# A helical minibinder against a Cellulomonas DUF2993 protein

The target was a DUF2993 domain-containing protein from Cellulomonas, possibly just one domain of it, and the binder was a 63-residue miniprotein. All structures and binding effects described here were computed by a predictive model rather than measured.

Target sequence: MELTLGLDEALTLARAADVLPPAVTDVRGEDRLVRAQVKVHELPGVPGAVRMATRMAGPVDVRVEDRGVAGRTWRVAVVASHPVLRMDLSPFVTDAVRGQLAKLPAGAATVATQDGATVVEVDLDRLGPLVGELLPAARGLRLRVDDAALGSRLHLRATIA

Starting design: SAFREYLERTKNGVKEYVEEEGVEDPEEYAEEVYDVMLNMMKNSPDYDELVKNRRKFIEEVRQ

Here is the predicted structure of the unmutated complex.
Amino acid sequence: MELTLGLDEALTLARAADVLPPAVTDVRGEDRLVRAQVKVHELPGVPGAVRMATRMAGPVDVRVEDRGVAGRTWRVAVVASHPVLRMDLSPFVTDAVRGQLAKLPAGAATVATQDGATVVEVDLDRLGPLVGELLPAARGLRLRVDDAALGSRLHLRATIA
Amino acid sequence: SAFREYLERTKNGVKEYVEEEGVEDPEEYAEEVYDVMLNMMKNSPDYDELVKNRRKFIEEVRQ
């Protein structure tokens, strides 16, 4: 079975599930690339001085590149840039991604830095329960996710185990 | 330049915040904000200019 959502539909679900912070705006997808902006000063827990400095700098540009599936692992790369700050944003991106990954079942995804990018590795064997939550008719079925893709669409291919 | 506009916007934002909130030590707050900028931009080609402008920034907030 296949589930395909347009990017807008996927974002609506992600916000409803509280896995996409409001600080993430202007999300657009093309092919296997998603672009967004992040308003750092709107993230929770930002100290007052950091909030001032980041608010005046403006949003950070973020690119999310789908690197495909190899075996049971889906790889997604995240790169951030800002025309004024021009710092290595990898530590911020890695920390932010790690914070979002904590909302997933343990071991569902890991994050590492590779070639100046933050790379997320998603274990497809841990995605089955999430697909069951998206598809009420599939609730109670054991689903094996075999493929995933992100860009202009969110695509999942699963089989009933 | 985008850097000089950012520095000017931040200075004006700090001055407005200090006045509106009645900050006890405006220079200390301005130094905190500036130190955050220095940390965020330490690998920026504008870093040396940022370092050089620290004293001027703090003094202008006081005015």

The starting design laid two helices against a largely hydrophobic surface, formed by a target helix running from Gly48 to Ala57 and a loop from Val84 to Asp88. On the binder's first helix, Tyr6 hydrogen-bonded to the backbone of target Ala53 and packed against Met56, Ala57 and Val84. Binder Arg9 hydrogen-bonded to the backbone of target Met56, whose side chain met binder Thr10. Further along, binder Val14 and Tyr17 covered target Met52.

From the binder's second helix, Val33 touched target Ala49 and Met52, while Val36 touched Ala49, Val50 and Ala53. Binder Met40 bridged the target's helix and loop through Ala53, Thr54, Leu85 and Met87. Binder Met41 rested on target Leu85, and Pro45, in the following loop, lay against target Arg86.

## The first helix

With E16R applied to the starting design, binding was predicted to be sharply reduced. Binder Glu16 had made no consistent contact with the target, and the arginine variant could not be placed with confidence. The contacts did not explain why this charge reversal mattered.

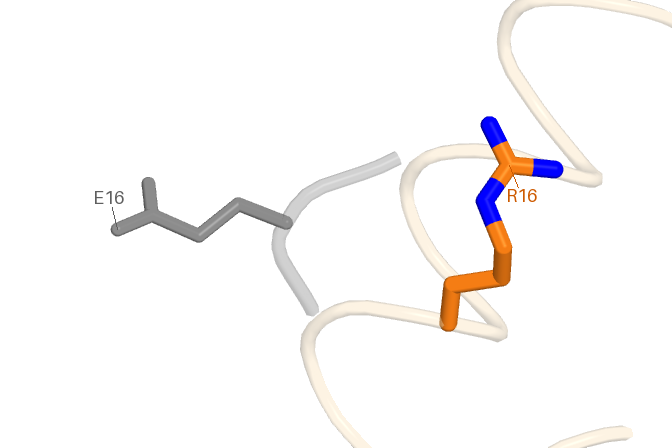
E16R overlaid on the earlier pose, with the old side chain gray and the new one orange; target residues, blue in these close-ups, are too distant to appear. Each close-up shows one of several predicted models, with close polar atoms joined by dashes; the text follows the consensus of the predictions, so the two can differ.

For Y6M, the predicted call was much weaker binding. Binder Tyr6 had combined a hydrogen bond to the target's Ala53 backbone with ring packing across Met56, Ala57 and Val84. Methionine offers neither a hydroxyl nor a rigid shape and may have filled that space poorly, although no reliable pose emerged to confirm this.

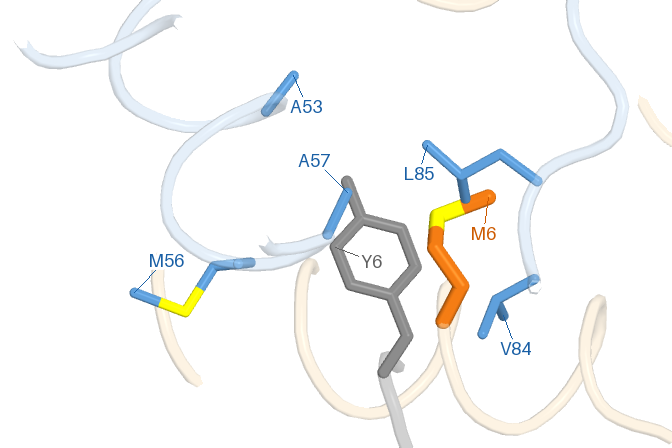
Y6M with target Ala53, Met56, Ala57, Val84 and Leu85.

## Around the binder loop and target Met56

S44H, when placed in the running best, shifted predicted binding very unfavorably. Binder Ser44 had only grazed target Val84, Leu85 and Arg86. A histidine ring may have been too bulky so close to that loop, but its placement remained uncertain.

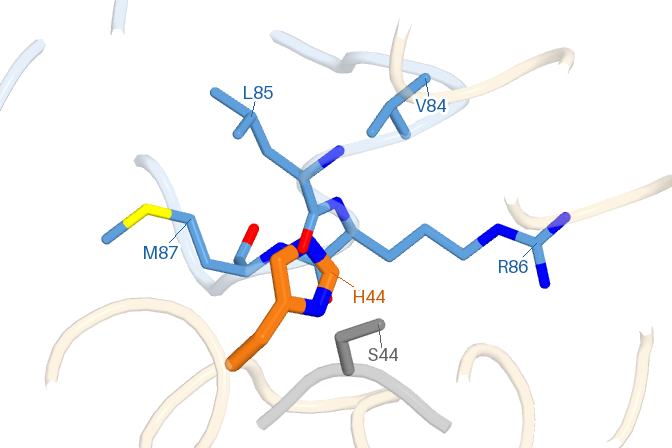
S44H overlaid on the earlier pose, beside target Val84, Leu85, Arg86 and Met87.

In the P45R variant, the modelled interaction was greatly weakened. Binder Pro45 had packed against target Arg86, and the variant had no dependable pose. Arginine brought a like charge to that spot and also removed proline's restraint on the binder loop.

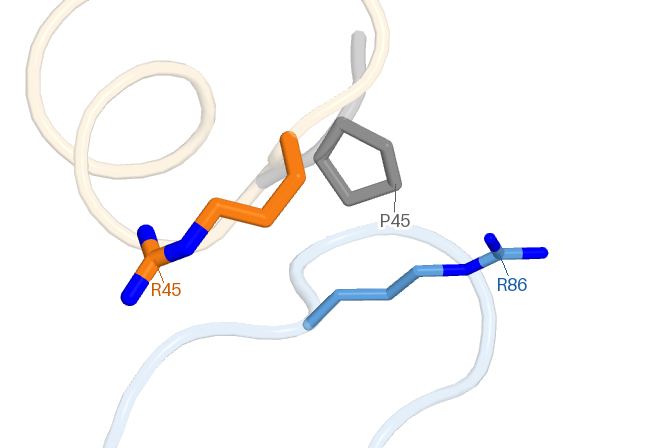
P45R overlaid on the earlier pose, beside target Arg86.

R9E was a large predicted setback. Binder Arg9 had donated a hydrogen bond to the backbone of target Met56, which the shorter, negatively charged glutamate cannot normally do. The variant did not dock convincingly, suggesting that this position needed reach, positive charge or both.

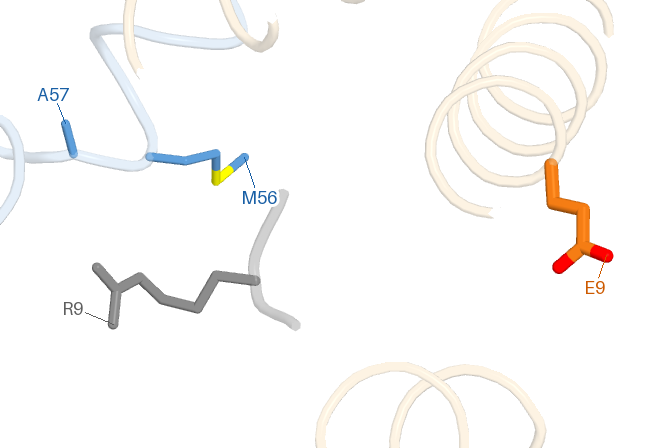
R9E overlaid on the earlier pose, near target Met56 and Ala57.

With S44L applied, expected binding fell steeply. Leucine did pack against target Arg86 and Met87, where serine had only brushed the loop. However, binder Met40 lost target Ala53, and binder Pro45 lost Arg86. Together with the histidine result, this suggested that bulk at position 44 disturbed the neighboring fit.

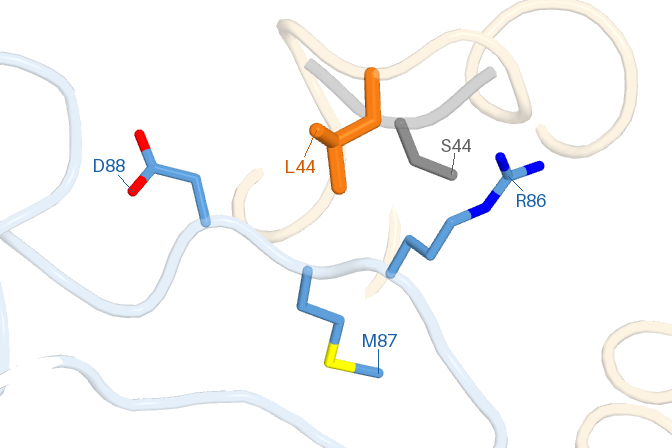
S44L with target Arg86, Met87 and Asp88, the old binder overlaid on the new pose.

The prediction for P45E was far weaker binding. Glutamate could in principle have paired with target Arg86, but no trustworthy pose replaced the proline's packing there. Since both charges had fared badly, repulsion alone was an unlikely explanation at this position.

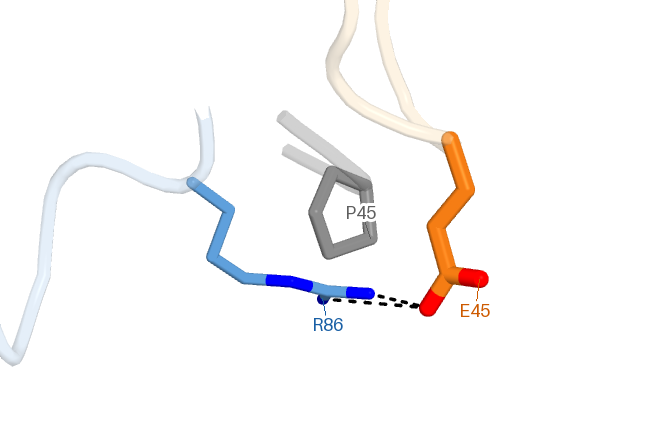
P45E with target Arg86.

Placing G13W in the running best strongly disfavored binding in the model. Binder Gly13 had sat just within reach of target Met52 and Met56. Tryptophan often packs well with methionine, but the variant found no secure placement, perhaps because there was no room for its rings.

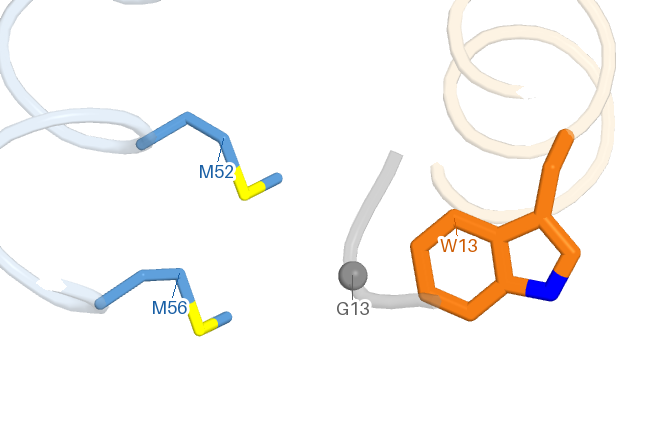
G13W overlaid on the earlier pose, beside target Met52 and Met56.

In the P45V variant, the computed interaction was severely weakened. Valine kept a small nonpolar side chain where binder Pro45 had met target Arg86, yet the pose became unreliable. Hydrophobic character was apparently not enough.

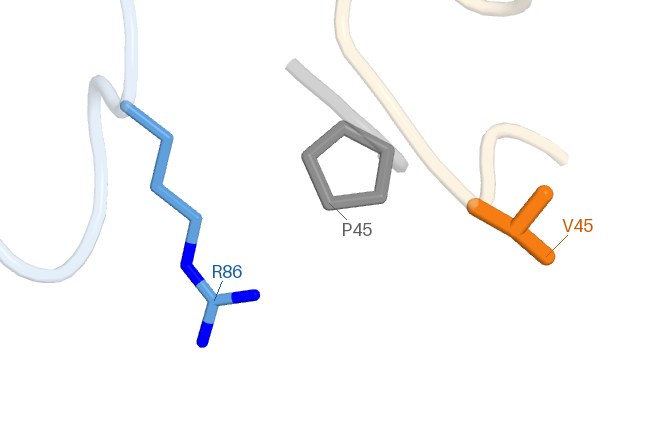
P45V overlaid on the earlier pose, beside target Arg86.

P45Q amounted to a major predicted setback. Neutral, polar glutamine likewise gave no credible pose in place of the proline contact with target Arg86. With such different replacements faring alike, the likeliest common cause was loss of the proline ring, which restricts the backbone and may have shaped the binder loop.

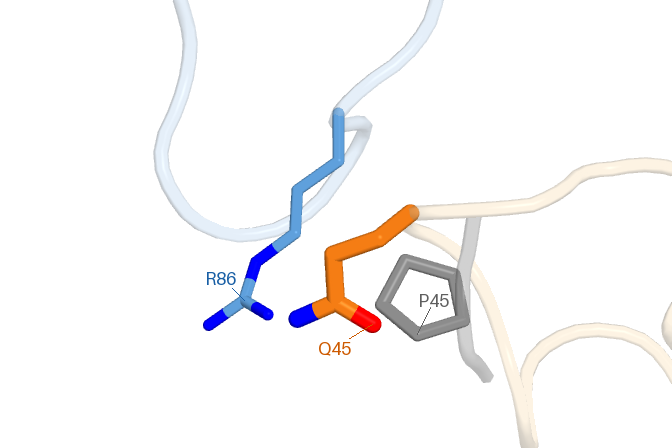
P45Q overlaid on the earlier pose, beside target Arg86.

## Facing target Val84 and Leu85

With A2V applied, predicted binding was roughly maintained. Binder Ala2 had only skimmed target Val84, whereas the larger valine packed against it. This added contact near the binder's tip seemed to be worth little, and the substitution was not kept.

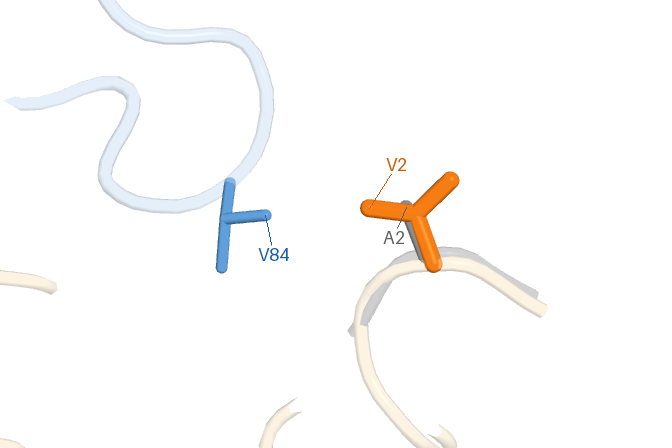
A2V with target Val84.

For Y6I, the model indicated essentially unchanged binding. Isoleucine gave up the tyrosine's hydrogen bond to target Ala53 and its packing on Met56, Ala57 and Val84, settling against Leu85 instead. Binder Ala2 gained target Val84, Phe3 gained Leu85 and Val33 gained Ala53, while Met40 lost Ala53 and Leu85.

The hydrogen bond was therefore dispensable in this model. The stiffer, branched isoleucine may have supported an alternative packing that flexible methionine could not. The starting design remained the running best.

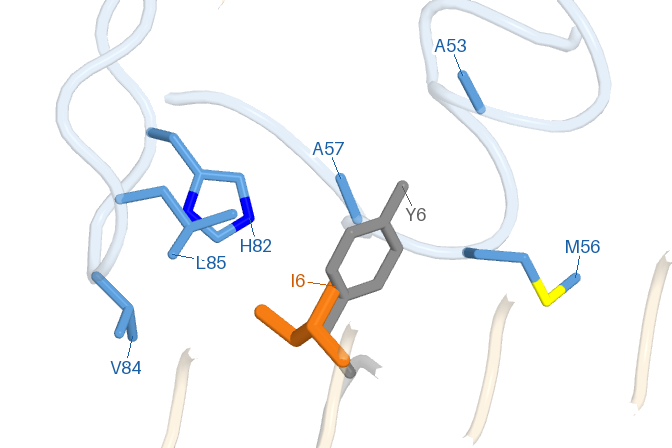
Y6I with target Ala53, Met56, Ala57, His82, Val84 and Leu85.

M41L, introduced into the running best, shifted expected binding far in the unfavorable direction. Binder Met41 had lain against target Leu85, and the leucine variant could not be positioned reliably. Both side chains are hydrophobic, so methionine's longer, unbranched shape may have been what suited this spot.

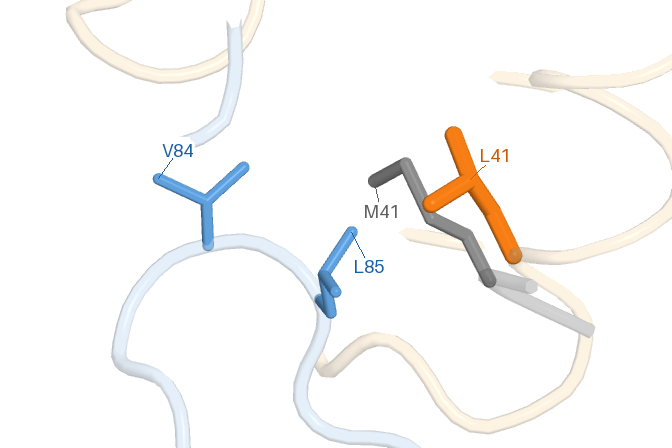
M41L overlaid on the earlier pose, beside target Val84 and Leu85.

## Along the target helix and at the periphery

In the R9K variant, the predicted interaction was strengthened. Lysine packed against target Met56 in place of arginine's hydrogen bond to its backbone. Elsewhere, binder Met40 formed a backbone-to-backbone hydrogen bond with target Asp88, Tyr6 reached Met87 and Val33 reached Ala53. In exchange, binder Tyr6 lost target Val84, Thr10 lost Met56 and Met40 lost Leu85.

Lysine retained the positive charge and long carbon chain that glutamate lacked, and its slimmer tip may have let the binder settle differently against the target loop. This design became the running best.

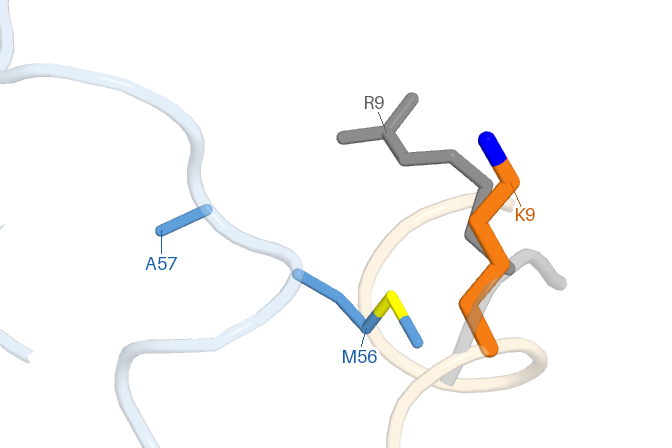
R9K with target Met56 and Ala57.

E16R, now on the R9K background, was a large computed setback. Binder Glu16 had lightly touched target Arg55, while arginine held no lasting contact. Binder Tyr6 and Thr10 regained target Val84 and Met56, respectively, but Tyr6 lost Met87, and Met40 lost both the Asp88 hydrogen bond and packing with Leu89. Repulsion from Arg55 could have contributed on both backgrounds, though the evidence was indirect.

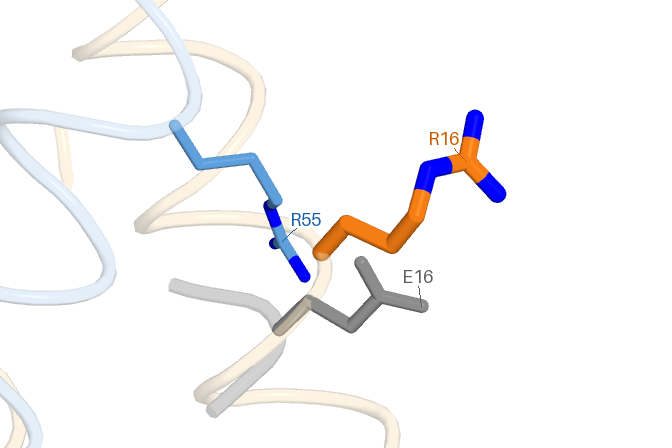
E16R with target Arg55.

With E28G applied to the R9K design, binding was predicted to drop greatly. Binder Glu28, on the second helix, had no persistent target contact, and the variant lacked a convincing pose. The contacts offered no explanation, but glycine's flexibility may have destabilized that helix.

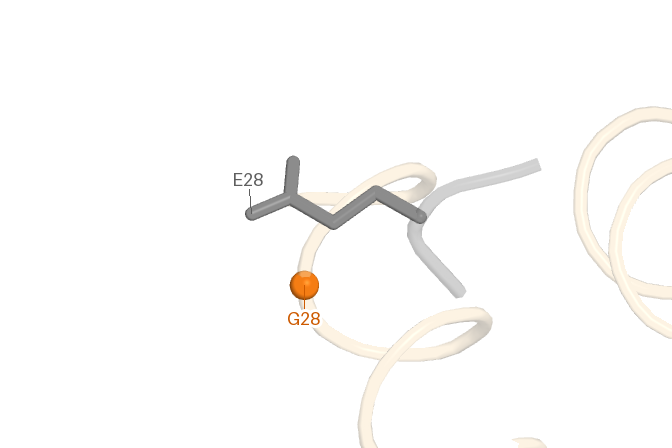
E28G overlaid on the earlier pose, with no target residue near enough to be drawn.

For V14S in the R9K design, the predicted call was enhanced binding. Binder Val14 had packed against target Met52, which the smaller serine scarcely reached. Binder Thr10 recovered its contact with target Met56, while Val33 lost Ala53 and Met40 lost Ala53 and Thr54. These changes did not clearly explain the gain, though removing bulk may have eased the first helix against the target. The substitution was kept.

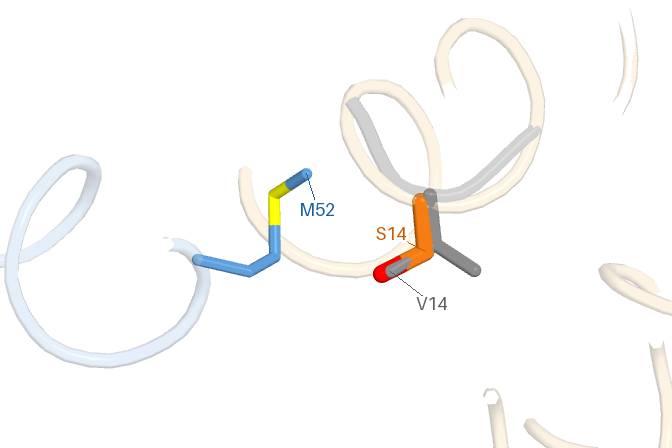
V14S with target Met52.

## What the target favors

The best design overall carried R9K/V14S. Its predicted binding was far better than that of the starting design, and its interface was modelled with confidence.

Final design: SAFREYLEKTKNGSKEYVEEEGVEDPEEYAEEVYDVMLNMMKNSPDYDELVKNRRKFIEEVRQ

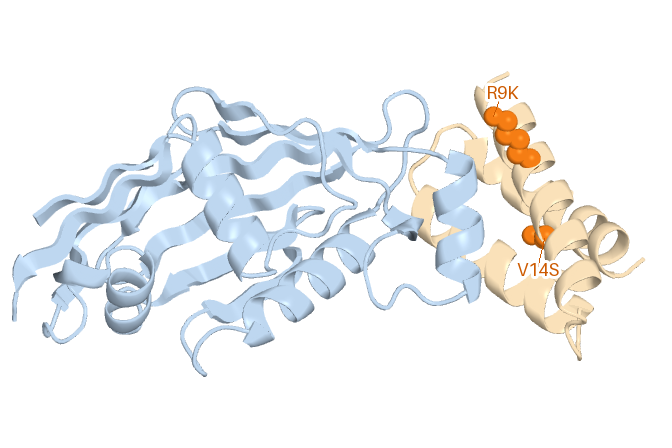
The final complex, with the target pale blue, the binder pale orange and the side chains that differ from the start shown as orange spheres.

The predictions favored mostly nonpolar packing across the target's helix and loop. On the helix, binder Tyr6, Lys9 and Thr10 surrounded target Met56, with Tyr6 also touching Ala57 and hydrogen-bonding to the Ala53 backbone. Binder Tyr17 and Val33 covered target Met52, and the compact Val33 and Val36 shared the patch around Ala49, Val50 and Ala53.

On the loop side, binder Ala2 met target Val84, Tyr6 met Leu85 and Met87, and Ser44 met Arg86. Binder Met40 and Met41 both lay against target Met87, with Met40 also reaching Phe92 and pairing its backbone with that of Asp88.

The preferred binder side chains were tyrosine or isoleucine at 6, a long positive residue at 9 (lysine over arginine), small residues at 13, 14 and 44, and methionine at 41. The predictions also favored retaining Pro45, Glu16 and Glu28, even though none was a main contact in the final complex. They argued against bulk at 13 or 44, charge reversal at 9 or 16, glycine at 28, and seemingly mild hydrophobic swaps such as Y6M and M41L.